Scientist: A phenylalanine sits on a strand of our target, its ring within the binder's reach. The protein is a DUF5675 domain-containing protein from unclassified Caudoviricetes.

The target sequence is MRLIQKRRYFEELTLSEVFTDKGEFVCRLVERPYLNNQPNVSCVPEGVYIFSPHKSPSQGDCFILEAHSLGVYTQTHPKAVRTHILWHVGNTAKDVIGCAAVGQEFTSIGGAWGVNNSRVTLDRLKKLITKQTFLIIEKH

The starting minibinder is MAKKTKAQRAAAAQIRQIKRQLAYAKKHKLYDELEDLEEEIERVAYEALIPIYTGKPEEDPFSEEDLDELEDLMAEVREELKKAQ

This is the structural model for those sequences.
């Protein structure tokens, strides 16, 4: 099973819907705006990623992205522009620092868009995605 | 009767070439070649997945099996690169 992330870019955040390569809905994401792949402020670039189940000391069970051709690594590396880019629990772009917060539906919280049901969604994804796969990030 | 196009045969041949290159690079511990192969697999995967996400799966010369193999090959390349570190 491969994943296709369809992004829509806004000034203050980035919203995505994720589907399988068969067109089945998977989840929704909120990310930071794209700011030239700058660490800690930008979402990662469009392209093809390896997407893997992961366990983070700070986030627990999550997923990690890797695309060495785009400078995205799982850990510190001389060629890395970004490291430790995760899909994890969160609700708004402020809850992530270059990562993605997973959810079921887009919702408005305090005048900002985000996602709901993040923990439930992550738990479902961990049962659905049990090994590494390709993730495509592209503009809607 | 199944009929493979030129493009489908070329896609299958490309995957076989990557498999041969990986086997050779593994055997001889050619880590620079493994890094090049990692990048090549990323490019091939991008090409193979474009028709699916653009809603034109019939234009994709890569089969489901080809995509599964690309995923396995990438995993293997990255596992080998870890041994060099």
């Amino acid at each position: 099973m491969r994943l296709i992330q369809k992004r829509r870019y806004f000034e203050e955040l980035t919203l995505s819907e994720v589907f399988t390569d068969k067109g089945e809905f998977v989840c929704r994401l909120v990310e930071r705006p794209y700011l030239n792949n700058q660490p800690n402020v930008s979402c990662v670039p469009e392209g093809v990623y390896i997407f893997s189940p992961h366990k983070s000391p700070s986030q627990g069970d999550c997923f990690i992205l890797e695309a060495h051709s785009l400078g995205v690594y799982t850990q510190t590396h001389p060629k890395a522009v970004r490291t430790h880019i995760l899909w994890h629990v969160g609700n708004t772009a402020k809850d992530v620092i270059g990562c993605a917060a997973v959810g079921q539906e887009f919702t408005s919280i305090g005048g900002a868009w985000g996602v709901n049901n993040s923990r439930v969604t992550l738990d479902r994804l961990k049962k659905l995605i049990t090994k590494q796969t390709f993730l495509i990030i592209e503009k809607h | 009767m199944a009929k493979k196009t030129k493009a489908q045969r070329a896609a299958a041949a490309q995957i076989r070439q990557i498999k041969r290159q990986l086997a050779y690079a593994k055997k001889h511990k050619l880590y620079d070649e493994l890094e090049d192969l990692e990048e090549e697999i990323e490019r091939v995967a991008y090409e193979a997945l474009i028709p699916i996400y653009t809603g034109k799966p019939e234009e994709d010369p890569f089969s489901e099996e080809d995509l599964d193999e690309l995923e396995d090959l990438m995993a293997e390349v990255r596992e080998e690169l870890k041994k060099a570190q």

How does the binder meet that ring?

Colleague: Its second and third helices cover the target's Phe134, with target Arg2 to one side and His68 to the other. Every structure here, and every gain, loss or tie in binding, is a computed estimate rather than a measurement.

Scientist: What does L49K do, in the binder's second helix?

Colleague: It is predicted to diminish binding. Leu49 rests against the target's Arg2, Phe134 and Ile136, and with lysine no reliable bound arrangement emerges. A positive charge probably fits poorly between nonpolar side chains and an arginine. Leucine stays.

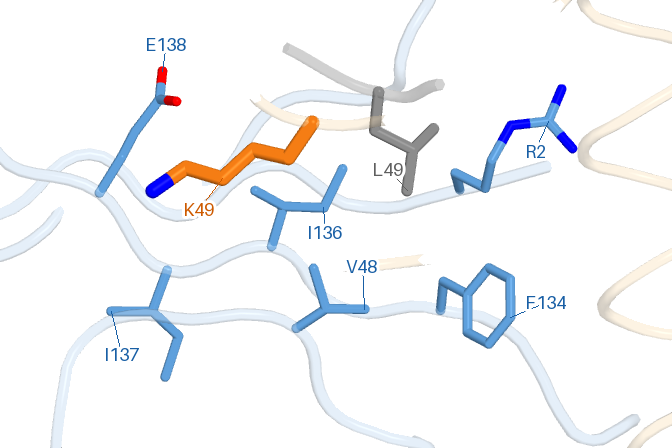
L49K near target Arg2, Phe134 and Ile136, with the old side chain gray, the new one orange and target residues blue. Throughout, dashed lines are the polar contacts of just the one model drawn; only those that persist from model to model count as bonds in the text.

Scientist: And R78L, in the third helix?

Colleague: Predicted binding is much stronger, making this design the current lead. Arg78 lies against target Ile50 and forms a salt bridge with Glu66. Leucine gives up the bridge but touches both residues, plus His68, while binder Ile41 gains contact with Phe134. Compact nonpolar packing seems worth more here than the charge pair.

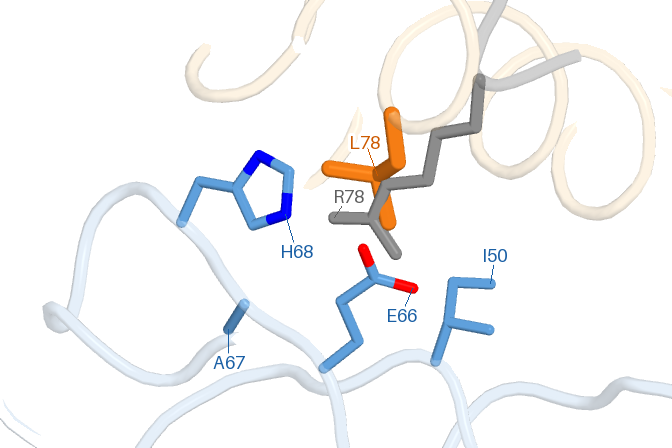
R78L with target Ile50, Glu66 and His68.

Scientist: What about E64M, in the same helix?

Colleague: The modelled interaction gets far weaker. Glu64 makes salt bridges with the target's Arg2 and Lys22, despite the like charge of Asp21 nearby. Methionine only grazes Arg2 and Asp21, so losing the bridges likely outweighs any relief from repulsion.

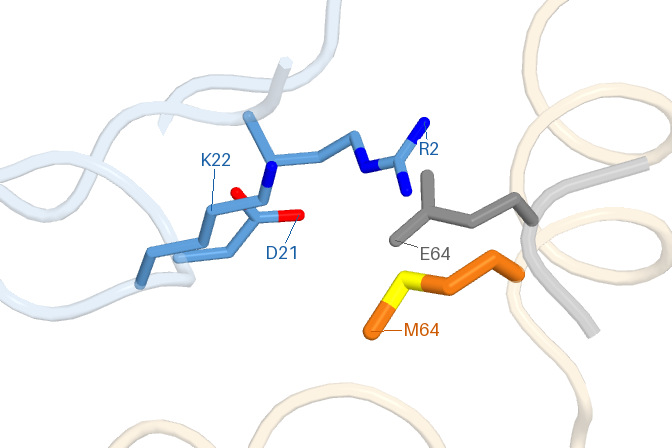
E64M with target Arg2, Asp21 and Lys22.

Scientist: How does L78Y compare with the current lead?

Colleague: It is predicted to be strongly deleterious. Tyrosine keeps leucine's partners, reaches target Ala67 and hydrogen-bonds to the His68 backbone. Elsewhere, though, binder Ile41 loses Phe134 and binder Tyr53 loses a hydrogen bond to Glu138. The bulky ring may unsettle the wider fit.

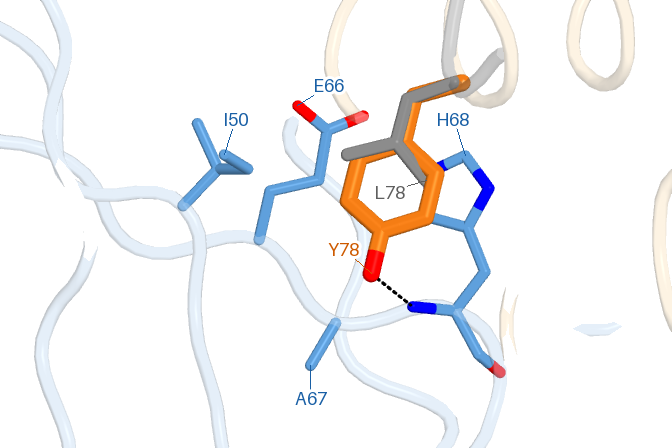
L78Y with target Ile50, Glu66, Ala67 and His68.

Scientist: What happens with D68W, in the binder's third helix?

Colleague: Predicted binding is much weaker. Asp68 forms a salt bridge with target Arg2, which tryptophan merely brushes, and binder Glu64 loses its bridge to Lys22. This basic patch appears to prefer a carboxylate to a large ring.

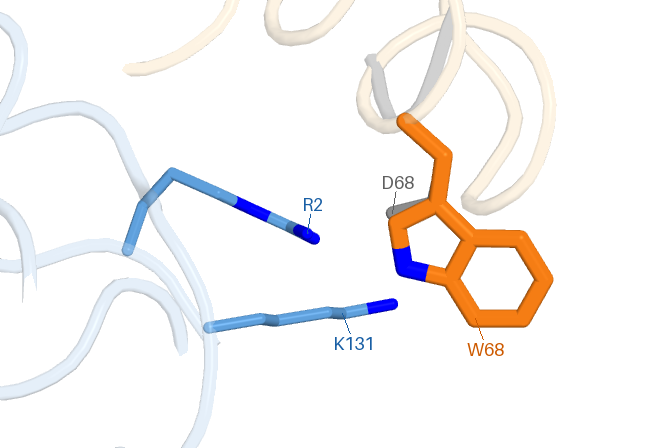
D68W with target Arg2 and Lys131.

Scientist: And I41V, back in the second helix?

Colleague: That change is predicted to be very harmful. Ile41 leans on target Phe134, while valine, one carbon shorter, hardly reaches it. Binder Lys82 also loses contact with target His68 and Thr74. Isoleucine's extra reach may help seat the binder, so it stays.

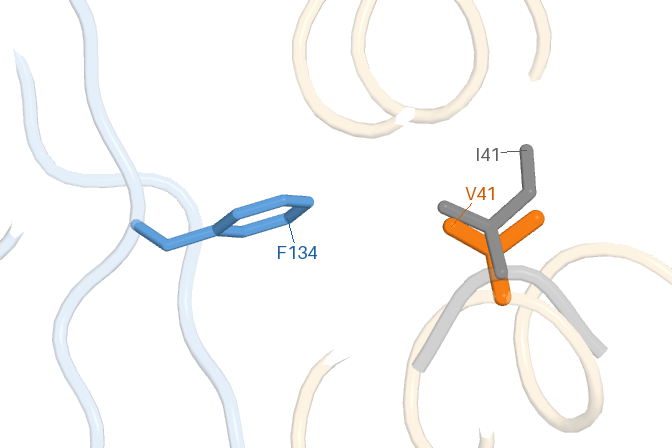
I41V with target Phe134.

Scientist: What about its neighbour, with E42M?

Colleague: It is predicted to be neutral. Glu42 touches target Val48 and hydrogen-bonds to Ser69. Methionine instead lies against the target's Val48, Tyr49, Ile50 and Ala67, while binder Glu38 loses hydrogen bonds to the target backbone. Added packing may offset lost polar contacts. The current lead stands.

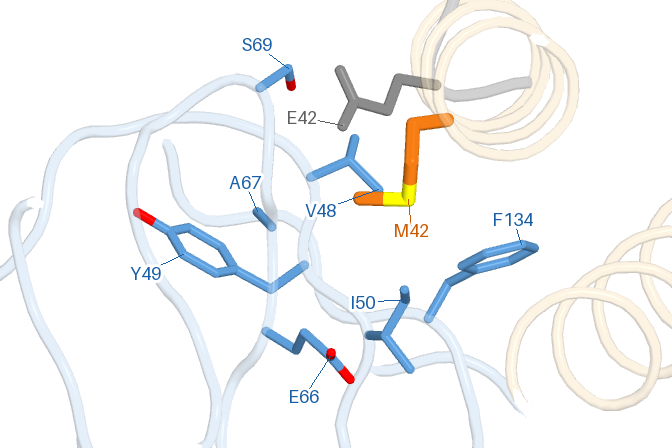
E42M with target Val48, Tyr49, Ile50, Ala67 and Ser69.

Scientist: What does T54R do, further along that helix?

Colleague: It is predicted to boost binding, and joins R78L in the current lead. Neither threonine nor arginine holds a lasting target contact in this comparison. Binder Glu39 and Glu42 pick up contacts around target Ala67 to Ser69, but others disappear, so the contacts don't explain the gain.

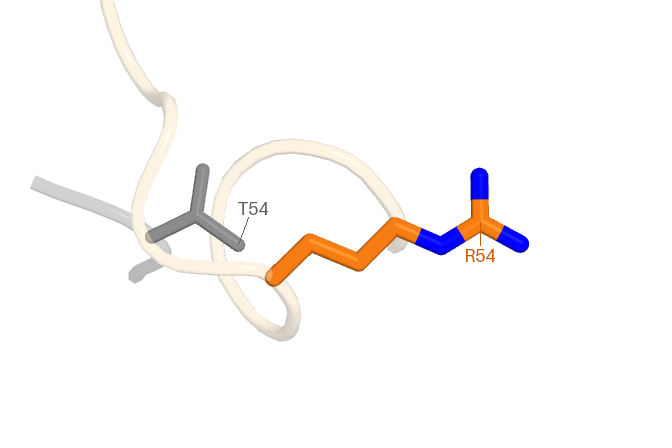
T54R, with no target residue close enough to be drawn.

Scientist: How does E64D fare?

Colleague: Predicted binding is about the same, so Glu64 stays. In the current lead it bridges to target Lys22. Aspartate bridges to both Lys22 and Arg2, though close to Asp21. Set beside methionine, this suggests that negative charge matters more than length.

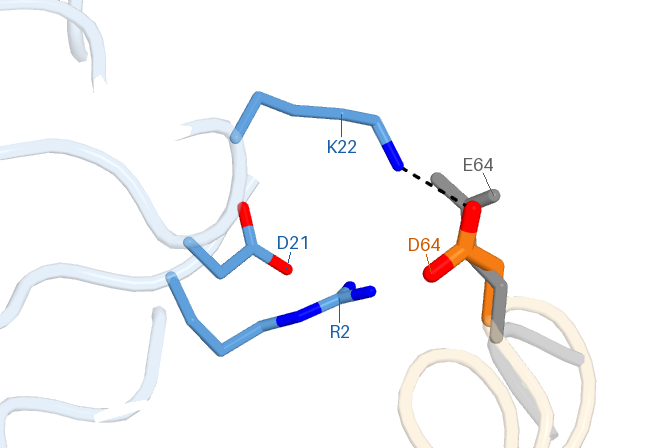
E64D with target Arg2, Asp21 and Lys22.

Scientist: And Y53A, in the second helix?

Colleague: The modelled interaction gets stronger, and this design becomes the current lead. Tyr53 contacts target Ile4, Lys6 and Glu138 and hydrogen-bonds to the backbone of Lys139 and His140. Ala53 touches Ile136 and Glu138, and its own backbone hydrogen-bonds to Lys6. A small side chain may let the helix settle closer. Binder Glu35 also gains hydrogen bonds to His68 and Tyr73.

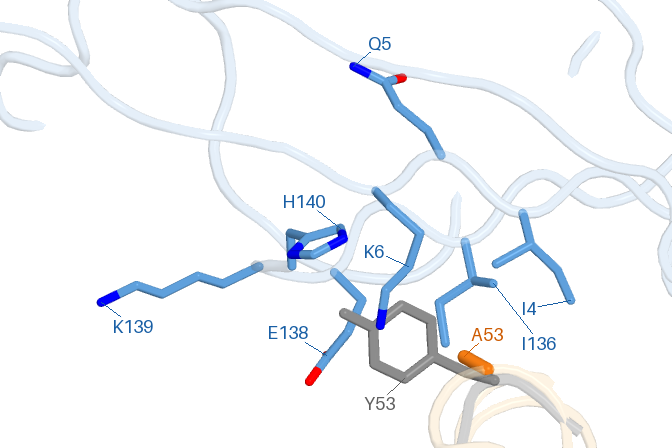
Y53A with target Ile4, Lys6, Ile136 and Glu138.

Scientist: Then what about E35Y, earlier in that helix?

Colleague: It is predicted to be harmless, with no gain either. Tyrosine gives up those bonds to target His68 and Tyr73 and only skims His77. Binder Glu38 picks up a hydrogen bond to His68, perhaps compensating. Glu35 remains.

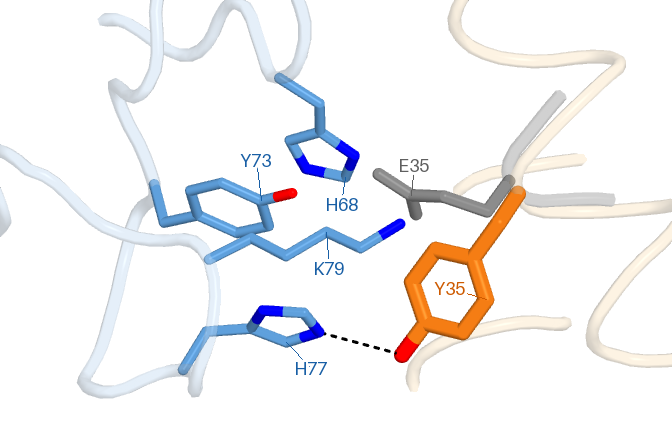
E35Y with target His68, Tyr73 and His77.

Scientist: Does Y46L, midway along the helix, make a difference?

Colleague: The modelled interaction is about as strong as before. Both side chains cover target Gly47, Val48 and Ile136, so the ring and hydroxyl seem dispensable. The change isn't carried forward.

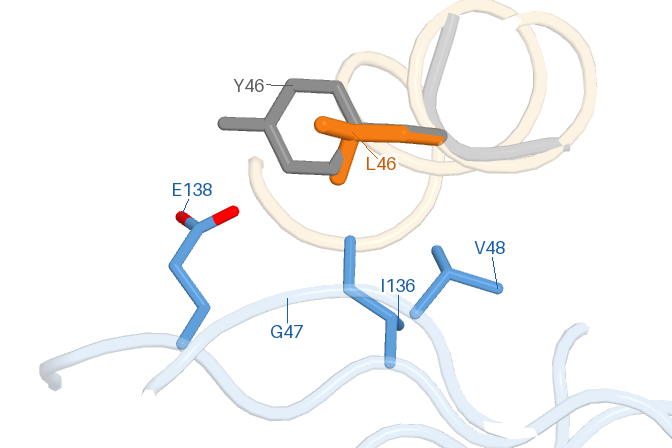
Y46L with target Gly47, Val48 and Ile136.

Scientist: And L67I, in the third helix?

Colleague: Its predicted effect is neutral, and leucine is kept. Either isomer lies against target Arg2. Some contacts drop out elsewhere, including binder Ile41 with Phe134, so losing that contact doesn't always carry a cost.

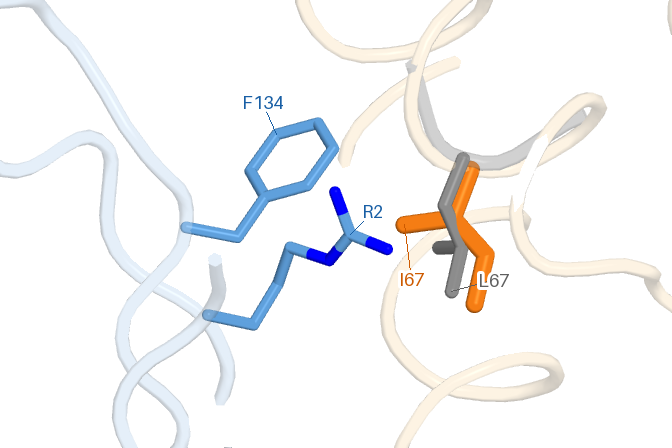
L67I with target Arg2 and Phe134.

Scientist: What does E35A do?

Colleague: Predicted binding holds level, leaving the current lead in place. Alanine has no persistent target contact, which suggests that glutamate's bonds to target His68 and Tyr73 add little overall.

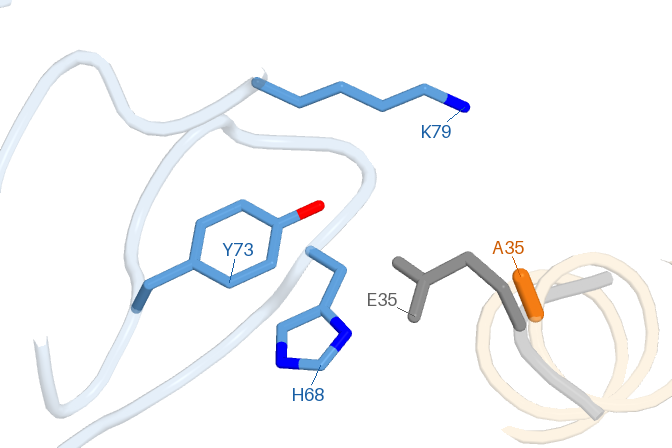
E35A with target His68, Tyr73 and Lys79.

Scientist: How about A75N, in the third helix?

Colleague: It is predicted to be neither helpful nor harmful. Alanine just reaches target Gln132, and asparagine rests against it more fully. Extra contact with this polar loop residue apparently buys little, so Ala75 stays.

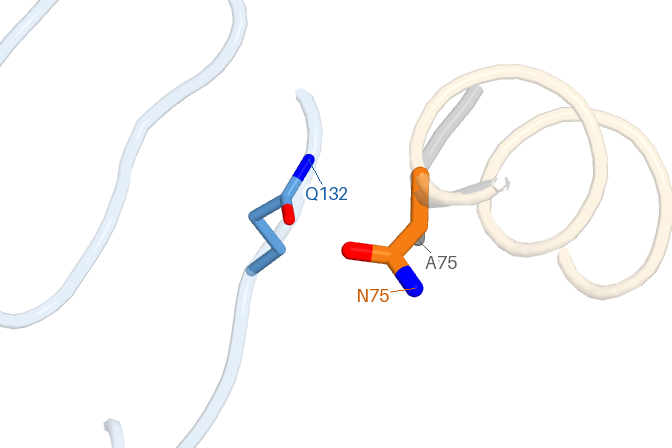
A75N with target Gln132.

Scientist: And E35S?

Colleague: Predicted binding is essentially unchanged, and it isn't adopted. Serine lacks glutamate's bonds to target His68 and Tyr73 and makes only glancing contact with Lys79. Like tyrosine and alanine, it points to a tolerant position.

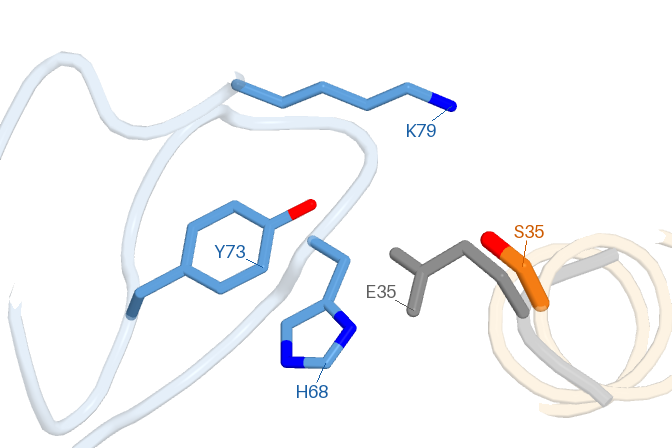
E35S with target His68, Tyr73 and Lys79.

Scientist: Which design comes out best overall?

Colleague: The one carrying Y53A/T54R/R78L, with predicted binding far stronger than at the start. Its interface is confidently modelled, and binder Arg54 now forms a salt bridge with target Glu138.

Its sequence is MAKKTKAQRAAAAQIRQIKRQLAYAKKHKLYDELEDLEEEIERVAYEALIPIARGKPEEDPFSEEDLDELEDLMAEVLEELKKAQ

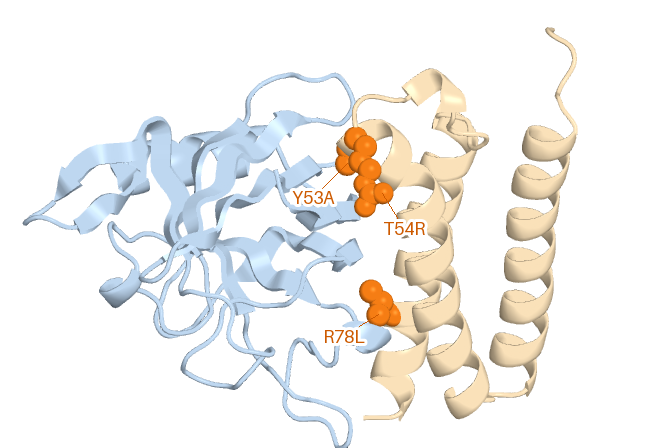
The whole final complex, with the target pale blue, the binder pale orange and side chains that differ from the start as orange spheres.

Scientist: So what does this target want from a binder?

Colleague: The predictions favor nonpolar cover for the target's Phe134 and Ile136, including binder Ile41 and Leu49, and a compact leucine at binder position 78 against target Ile50. They favor acids at binder positions 64 and 68, facing the basic patch of Arg2 and Lys22. Alanine is preferred to tyrosine at 53, and arginine to threonine at 54, though the latter's reason is uncertain. Binder positions 35, 42, 46, 67 and 75 tolerate the substitutions tried. The predictions argue against lysine at 49, shortening Ile41, a bulky ring at 78, and replacing the acids at 64 or 68 with hydrophobic side chains.